The target is a DUF3221 domain-containing protein from Pontibacter: MPDTQPDVYGYITHIKYTAKNGSKSSAVVAVKSLEDVVSTYKDASVRIDEHTLMENEVGEKLDIGQLREGHQIQAWFEGEVQEKDPVLGYAKAVRISP

The starting minibinder is: SARRRLRREGLLSPDEQQEDQYEDTMAIYRRYSPEQQRRLERRLERNLRRFEAEAGSAFAQRQVRLYRRILRAIRRLQAA

Predicted starting complex, target first:
């Protein structure tokens, strides 16, 4: 899990699952930024797939089916960030907190 | 189970999603160390206040009810 400033730090407001045909699940999550934290971006859409490192706050591995609206999420992007409103990025890693 | 299948397919209602969040949070709390439990409780209290301040959305109202329910359950465990 990265120890740098997260690109996104907020809570999940919506989850759209994007895999259909028996592959590991993938998802795009909508994140509303927290006001009292530091992150590169504010509100964001975060794309997550089977290659994303997913852990909870105590370092236990999670899968995409354990994502819940209302959970806090820190995300670290990899690659290009699409300059949409909100921005869209692919997460190499996410940390999930209840 | 049918609920797990519906979860993977994104078909759970808001109430069902909240019940999942409740059960997951309580399961984590029960296995946490006392220090981890205190950290979780403080974060849940902070999250409750954030959602109370947002007051105007159905999502925020659901989170307020959920976090109050979770905190009451945690306090009952501490009193036992």
């Amino acid at each position: 899990m990265p120890d740098t400033q997260p690109d996104v730090y907020g809570y999940i407001t919506h989850i759209k699952y994007t895999a259909k045909n028996g592959s590991k699940s993938s998802a795009v999550v909508a994140v509303k930024s927290l006001e009292d934290v530091v992150s590169t971006y504010k509100d964001a859409s975060v794309r997550i797939d089977e290659h994303t490192l997913m852990e909870n706050e105590v370092g236990e591995k999670l899968d995409i089916g354990q994502l819940r609206e209302g959970h806090q999420i820190q995300a670290w992007f990899e690659g290009e960030v699409q300059e949409k409103d909100p921005v869209l990025g692919y997460a190499k890693a996410v940390r999930i907190s209840p | 189970s049918a609920r797990r299948r519906l979860r993977r397919e994104g078909l759970l209602s808001p109430d069902e999603q909240q019940e999942d969040q409740y059960e997951d949070t309580m399961a984590i709390y029960r296995r946490y160390s006392p220090e981890q439990q205190r950290r979780l409780e403080r974060r849940l209290e902070r999250n409750l206040r954030r959602f109370e301040a947002e007051a105007g959305s159905a999502f925020a109202q659901r989170q307020v009810r959920l976090y109050r329910r979770i905190l009451r359950a945690i306090r009952r465990l501490q009193a036992a």

All structures and outcomes here are computed rather than measured, so real binding may differ.

The first variant changes the binder's aspartate 20 to lysine and arginine 50 to lysine, and its predicted affinity falls. Originally, Asp20 rests against target Arg68, while Arg50 touches target Leu34 and forms a salt bridge with target Asp36. The variant cannot be placed reliably. Repulsion between Lys20 and Arg68 is plausible, but neither mutation is tested alone.

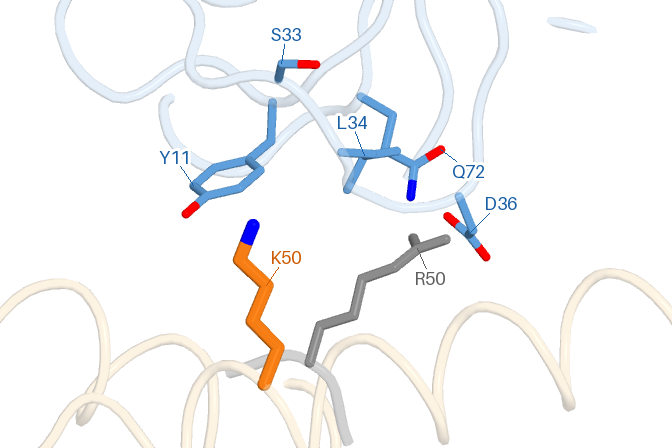
Arginine 50 (gray) to lysine (orange), with target residues including Leu34 and Asp36 in blue. In every panel, a dashed line is a polar contact in that particular model; the text counts only contacts that most of the models share.

As for glutamate 54 to leucine, the binder is expected to bind about as well as before. A hydrogen bond to target Tyr11 gives way to nonpolar contact with the same residue, apparently an even trade.

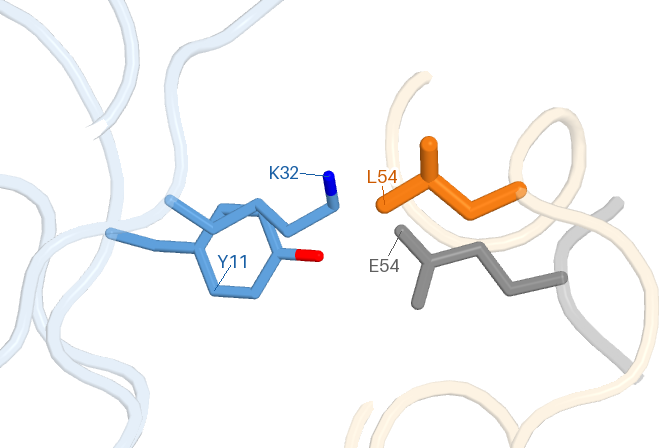
Glutamate 54 to leucine, with target Tyr11 and Lys32.

For the tyrosine 32 to phenylalanine variant, modelled binding is essentially no different. Binder Tyr32 lies in a loop against target Glu57 and Val58, hydrogen bonding to the former. Phenylalanine keeps the ring without the hydroxyl, but this variant's pose is uncertain.

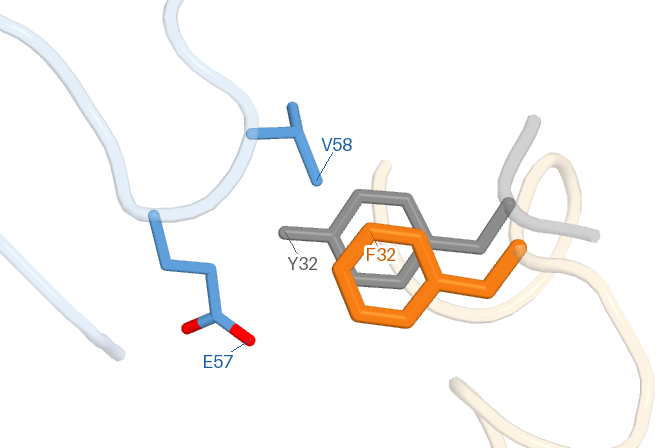
Tyrosine 32 to phenylalanine, with target Glu57 and Val58.

Arginine 7 to glutamine and arginine 50 to glutamine modify the binder next, and predicted affinity holds steady. Gln7 replaces a like-charge encounter with hydrogen bonds to target Arg68 and the Leu67 backbone. Gln50 exchanges the salt bridge to target Asp36 for backbone hydrogen bonds at Ser33 and Glu35. Gains and losses may cancel.

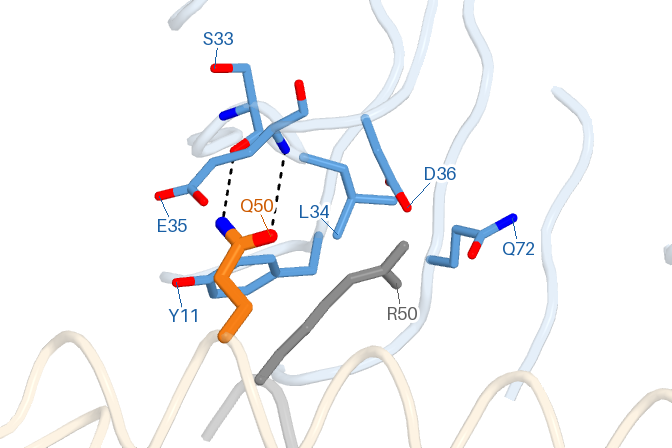
Arginine 50 to glutamine, with target Ser33, Leu34, Glu35 and Asp36.

With arginine 7 to valine, leucine 44 to tyrosine, arginine 50 to aspartate and arginine 62 to alanine, the binder ends up with weaker predicted binding. No dependable pose emerges. Asp50 may repel target Asp36, the arginine's former partner, and Tyr44 may crowd target Pro98, which leucine only grazes.

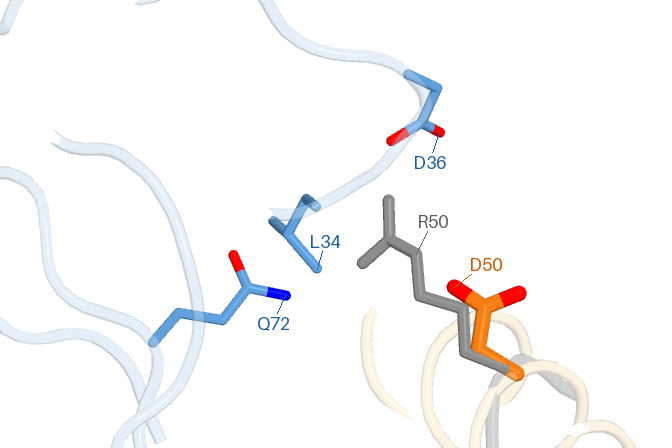
Arginine 50 to aspartate, overlaid on the earlier design's pose, with target Leu34, Asp36 and Gln72.

For the variant with glutamine 17 to methionine and glutamate 54 to lysine, computed binding is much the same. Met17 settles against target Glu69, and Lys54 hydrogen bonds to the target's Leu34 backbone instead of Tyr11. The contacts shift without evident benefit.

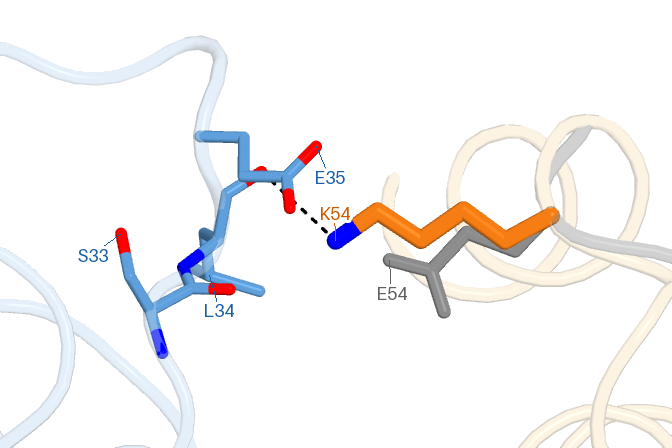
Glutamate 54 to lysine, the old binder overlaid on the new pose, with target Ser33, Leu34 and Glu35.

The binder next receives arginine 50 to tyrosine and tyrosine 67 to isoleucine, and its predicted affinity stays level. These mutations remove the side chains that bond to target Asp36 and the Gly70 backbone, and the pose is too uncertain to show any replacements. The starting design remains the incumbent, the best so far.

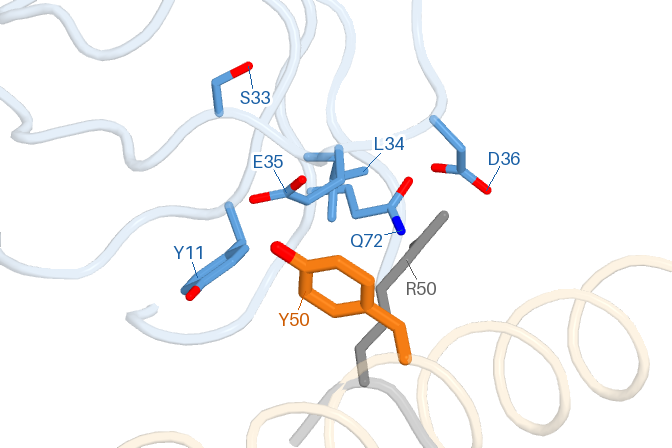
Arginine 50 to tyrosine, with target Tyr11, Leu34 and Asp36.

As for tyrosine 67 to isoleucine alone, the binder is predicted to bind better and becomes the incumbent. This fourth-helix position loses its hydrogen bond to target Gly70 and keeps no stable contact, while binder Thr25 leaves target Pro98 to hydrogen bond with target His71. The benefit may therefore be indirect. The comparison also suggests that Tyr50 cancels it in the preceding variant.

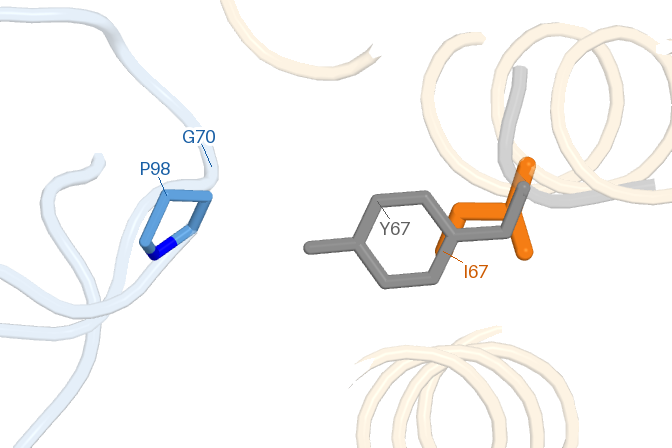
Tyrosine 67 to isoleucine, with target Gly70 and Pro98.

For the arginine 8 to glutamate variant, the modelled interface binds better, and the mutation is kept. Arg8, in the first helix, only brushes target Tyr17 and Lys24, whereas Glu8 lies against Tyr17. A negative charge may also suit the neighbourhood of Lys24, although no salt bridge appears.

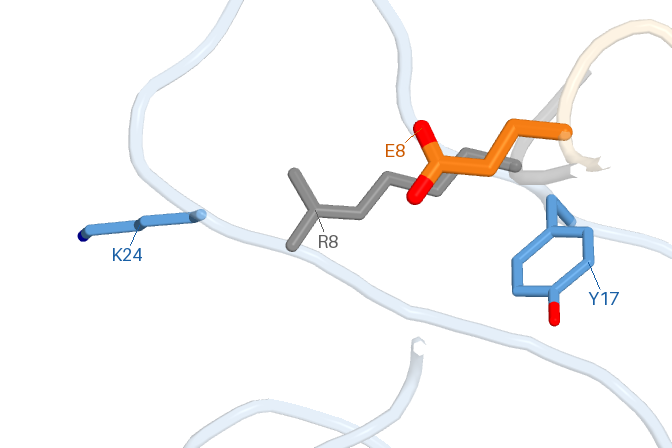
Arginine 8 to glutamate, with target Tyr17 and Lys24.

It is through proline 14 to aspartate, glutamine 21 to alanine, asparagine 47 to arginine and arginine 50 to glutamine that the binder is next modified, and its predicted affinity rises. Asp14 makes no lasting contact, and Ala21 touches target Arg68 where glutamine touched Gly70. In the third helix, Arg47 preserves a hydrogen bond to target Gln72, while Gln50 gives up target Asp36 to hydrogen bond with Tyr11. Binder Arg62 also gains a salt bridge to target Glu69. All four mutations carry forward, their separate contributions unknown.

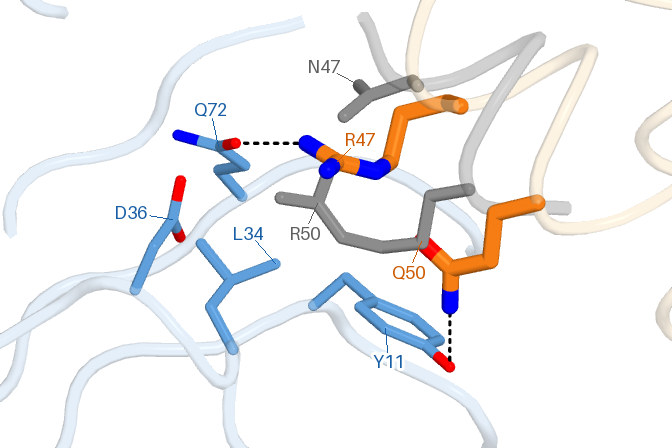
Arginine 50 to glutamine and asparagine 47 to arginine, with target Tyr11, Leu34, Asp36 and Gln72.

As for serine 57 to aspartate, the binder is expected to bind about as well as the incumbent, which stays. Neither side chain engages the target from this loop position.

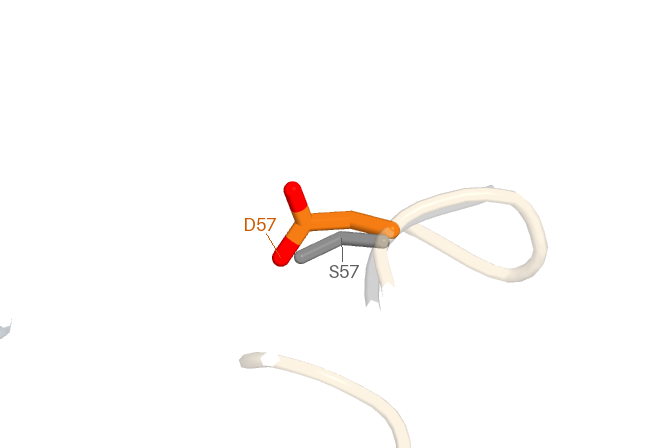
Serine 57 to aspartate, with no target residue near enough to draw.

For the variant with glutamine 17 to lysine and tyrosine 32 to phenylalanine, predicted binding improves, and both are retained. Where Gln17 has no regular partner, Lys17 forms a salt bridge with target Glu69, taking over from binder Arg62. Phe32 stays against target Glu57 and Val58 without the hydrogen bond. Its earlier neutral result points toward the lysine as the cause, though that test used a different background.

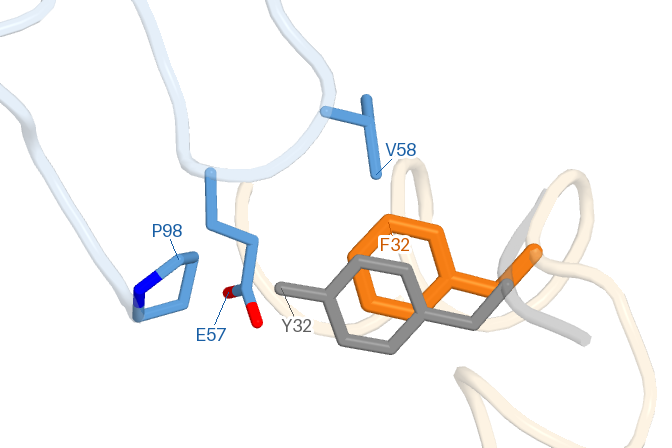
Tyrosine 32 to phenylalanine, with target Glu57, Val58 and Pro98.

Threonine 25 to tyrosine and arginine 39 to lysine modify the binder together, and predicted affinity falls sharply. Tyr25 touches target Pro98, as the incumbent's threonine does, but lacks its hydrogen bond to target His71. Lys39 loses a marginal contact with target Glu57. The ring may be too bulky here, but the two effects cannot be separated.

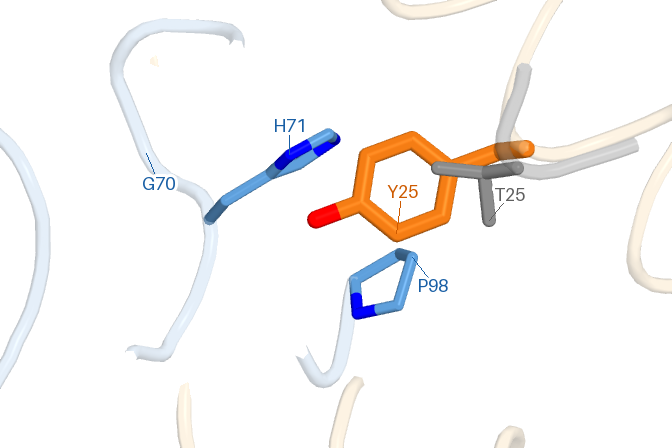
Threonine 25 to tyrosine, with target Gly70, His71 and Pro98.

With arginine 7 to valine, aspartate 20 to leucine, arginine 39 to proline and arginine 47 to glutamate, the binder ends up with far weaker computed binding. Val7 still touches target Tyr17 but loses the hydrogen bond to the Gly65 backbone, and Leu20 removes a negative charge beside target Arg68. Proline, lacking a backbone amide hydrogen, may disturb the third helix. Glu47 does engage target Tyr11 and Gln72, a reminder that new contacts alone guarantee little.

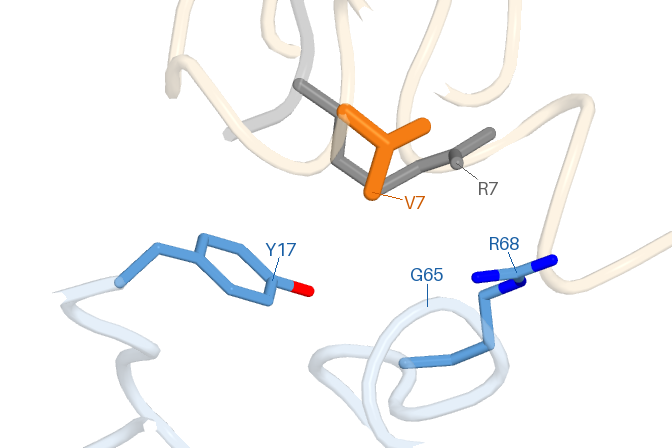
Arginine 7 to valine, with target Tyr17, Gly65 and Arg68.

For the arginine 43 to glutamine variant, the modelled interface binds worse. From the third helix, Arg43 forms a salt bridge with target Glu57, leans on Ser97 and hydrogen bonds to the Pro98 backbone. Glutamine hydrogen bonds to Glu57 and Ser97, yet seems unable to replace arginine's charge and reach.

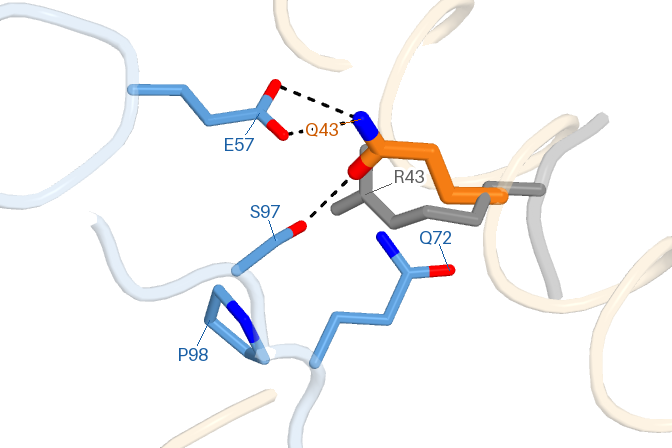
Arginine 43 to glutamine, with target Glu57, Ser97 and Pro98.

The binder then takes isoleucine 28 to leucine and glutamine 50 to methionine, and its predicted affinity rises, making this the incumbent. Leu28 meets target Pro98 where isoleucine met Asn56. Gln50 by now only skims target Leu34, whereas Met50 nestles against both Leu34 and Tyr11. Binder Arg47 also gains a hydrogen bond to the target's Ser97 backbone. Better nonpolar fit at either mutated site could explain the gain.

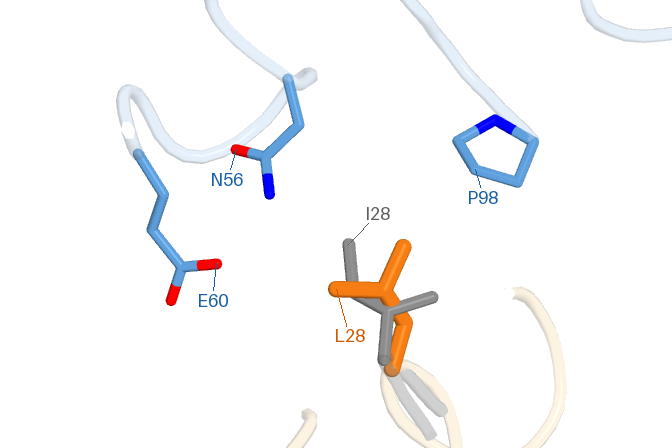
Isoleucine 28 to leucine, with target Asn56, Glu60 and Pro98.

As for arginine 43 to serine, arginine 47 to tyrosine, methionine 50 to phenylalanine and phenylalanine 51 to tryptophan, the binder is predicted to bind far worse. Ser43 keeps none of arginine's contacts, and Tyr47 trades hydrogen bonds to the target backbone at Gly70, Ser97 and Pro98 for one to Gln72. The new aromatic rings all gather on target Tyr11, apparently without making up for the lost polar contacts.

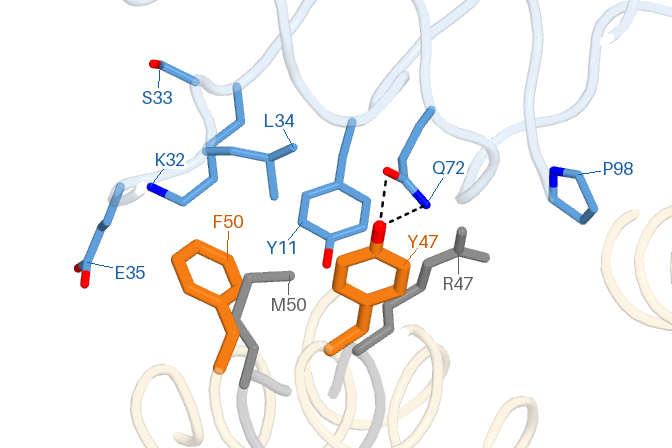
Arginine 47 to tyrosine and methionine 50 to phenylalanine, with target Tyr11, Lys32, Glu35 and Gln72.

The best design overall carries Glu8, Asp14, Lys17, Ala21, Leu28, Phe32, Arg47, Met50 and Ile67. It has a confidently modelled interface and is predicted to bind far better than the starting design.

Its sequence is: SARRRLREEGLLSDDEKQEDAYEDTMALYRRFSPEQQRRLERRLERRLRMFEAEAGSAFAQRQVRLIRRILRAIRRLQAA

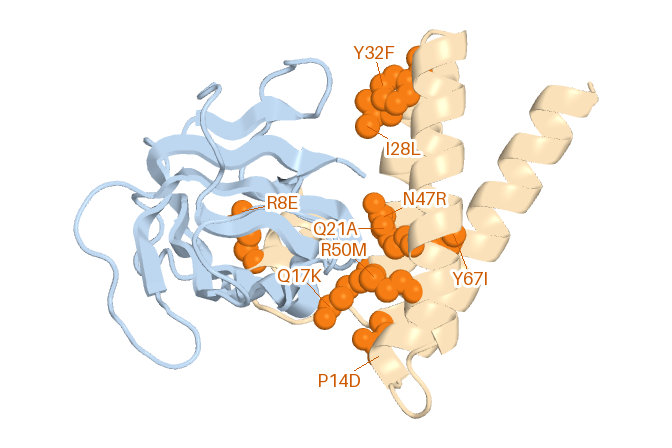
The final complex, with the target pale blue, the binder pale orange and side chains that differ from the start as orange spheres.

The predictions favor a binder that combines nonpolar patches with matched charges. Binder Met50, Phe51 and Phe59 cover target Tyr11, Leu28 covers target Pro98, and Phe32 lies on target Glu57 and Val58. Arginine at binder position 43, paired with target Glu57, has direct support from a single mutation, as do glutamate at 8 beside target Tyr17 and isoleucine at 67. Binder Arg7 and Arg47 supply long hydrogen bond donors to the target backbone. Salt bridges join binder Arg4, Lys17, Asp24 and Arg31 to target Asp63, Glu69, Arg68 and Glu60, respectively.

The predictions disfavor a shorter, neutral side chain at binder position 43. Less certainly, since these mutations come only in combinations, they argue against replacing binder Asp20 or Arg39, putting a bulky ring at 25, placing an acid at 47 or 50, and crowding positions 47, 50 and 51 with large aromatics.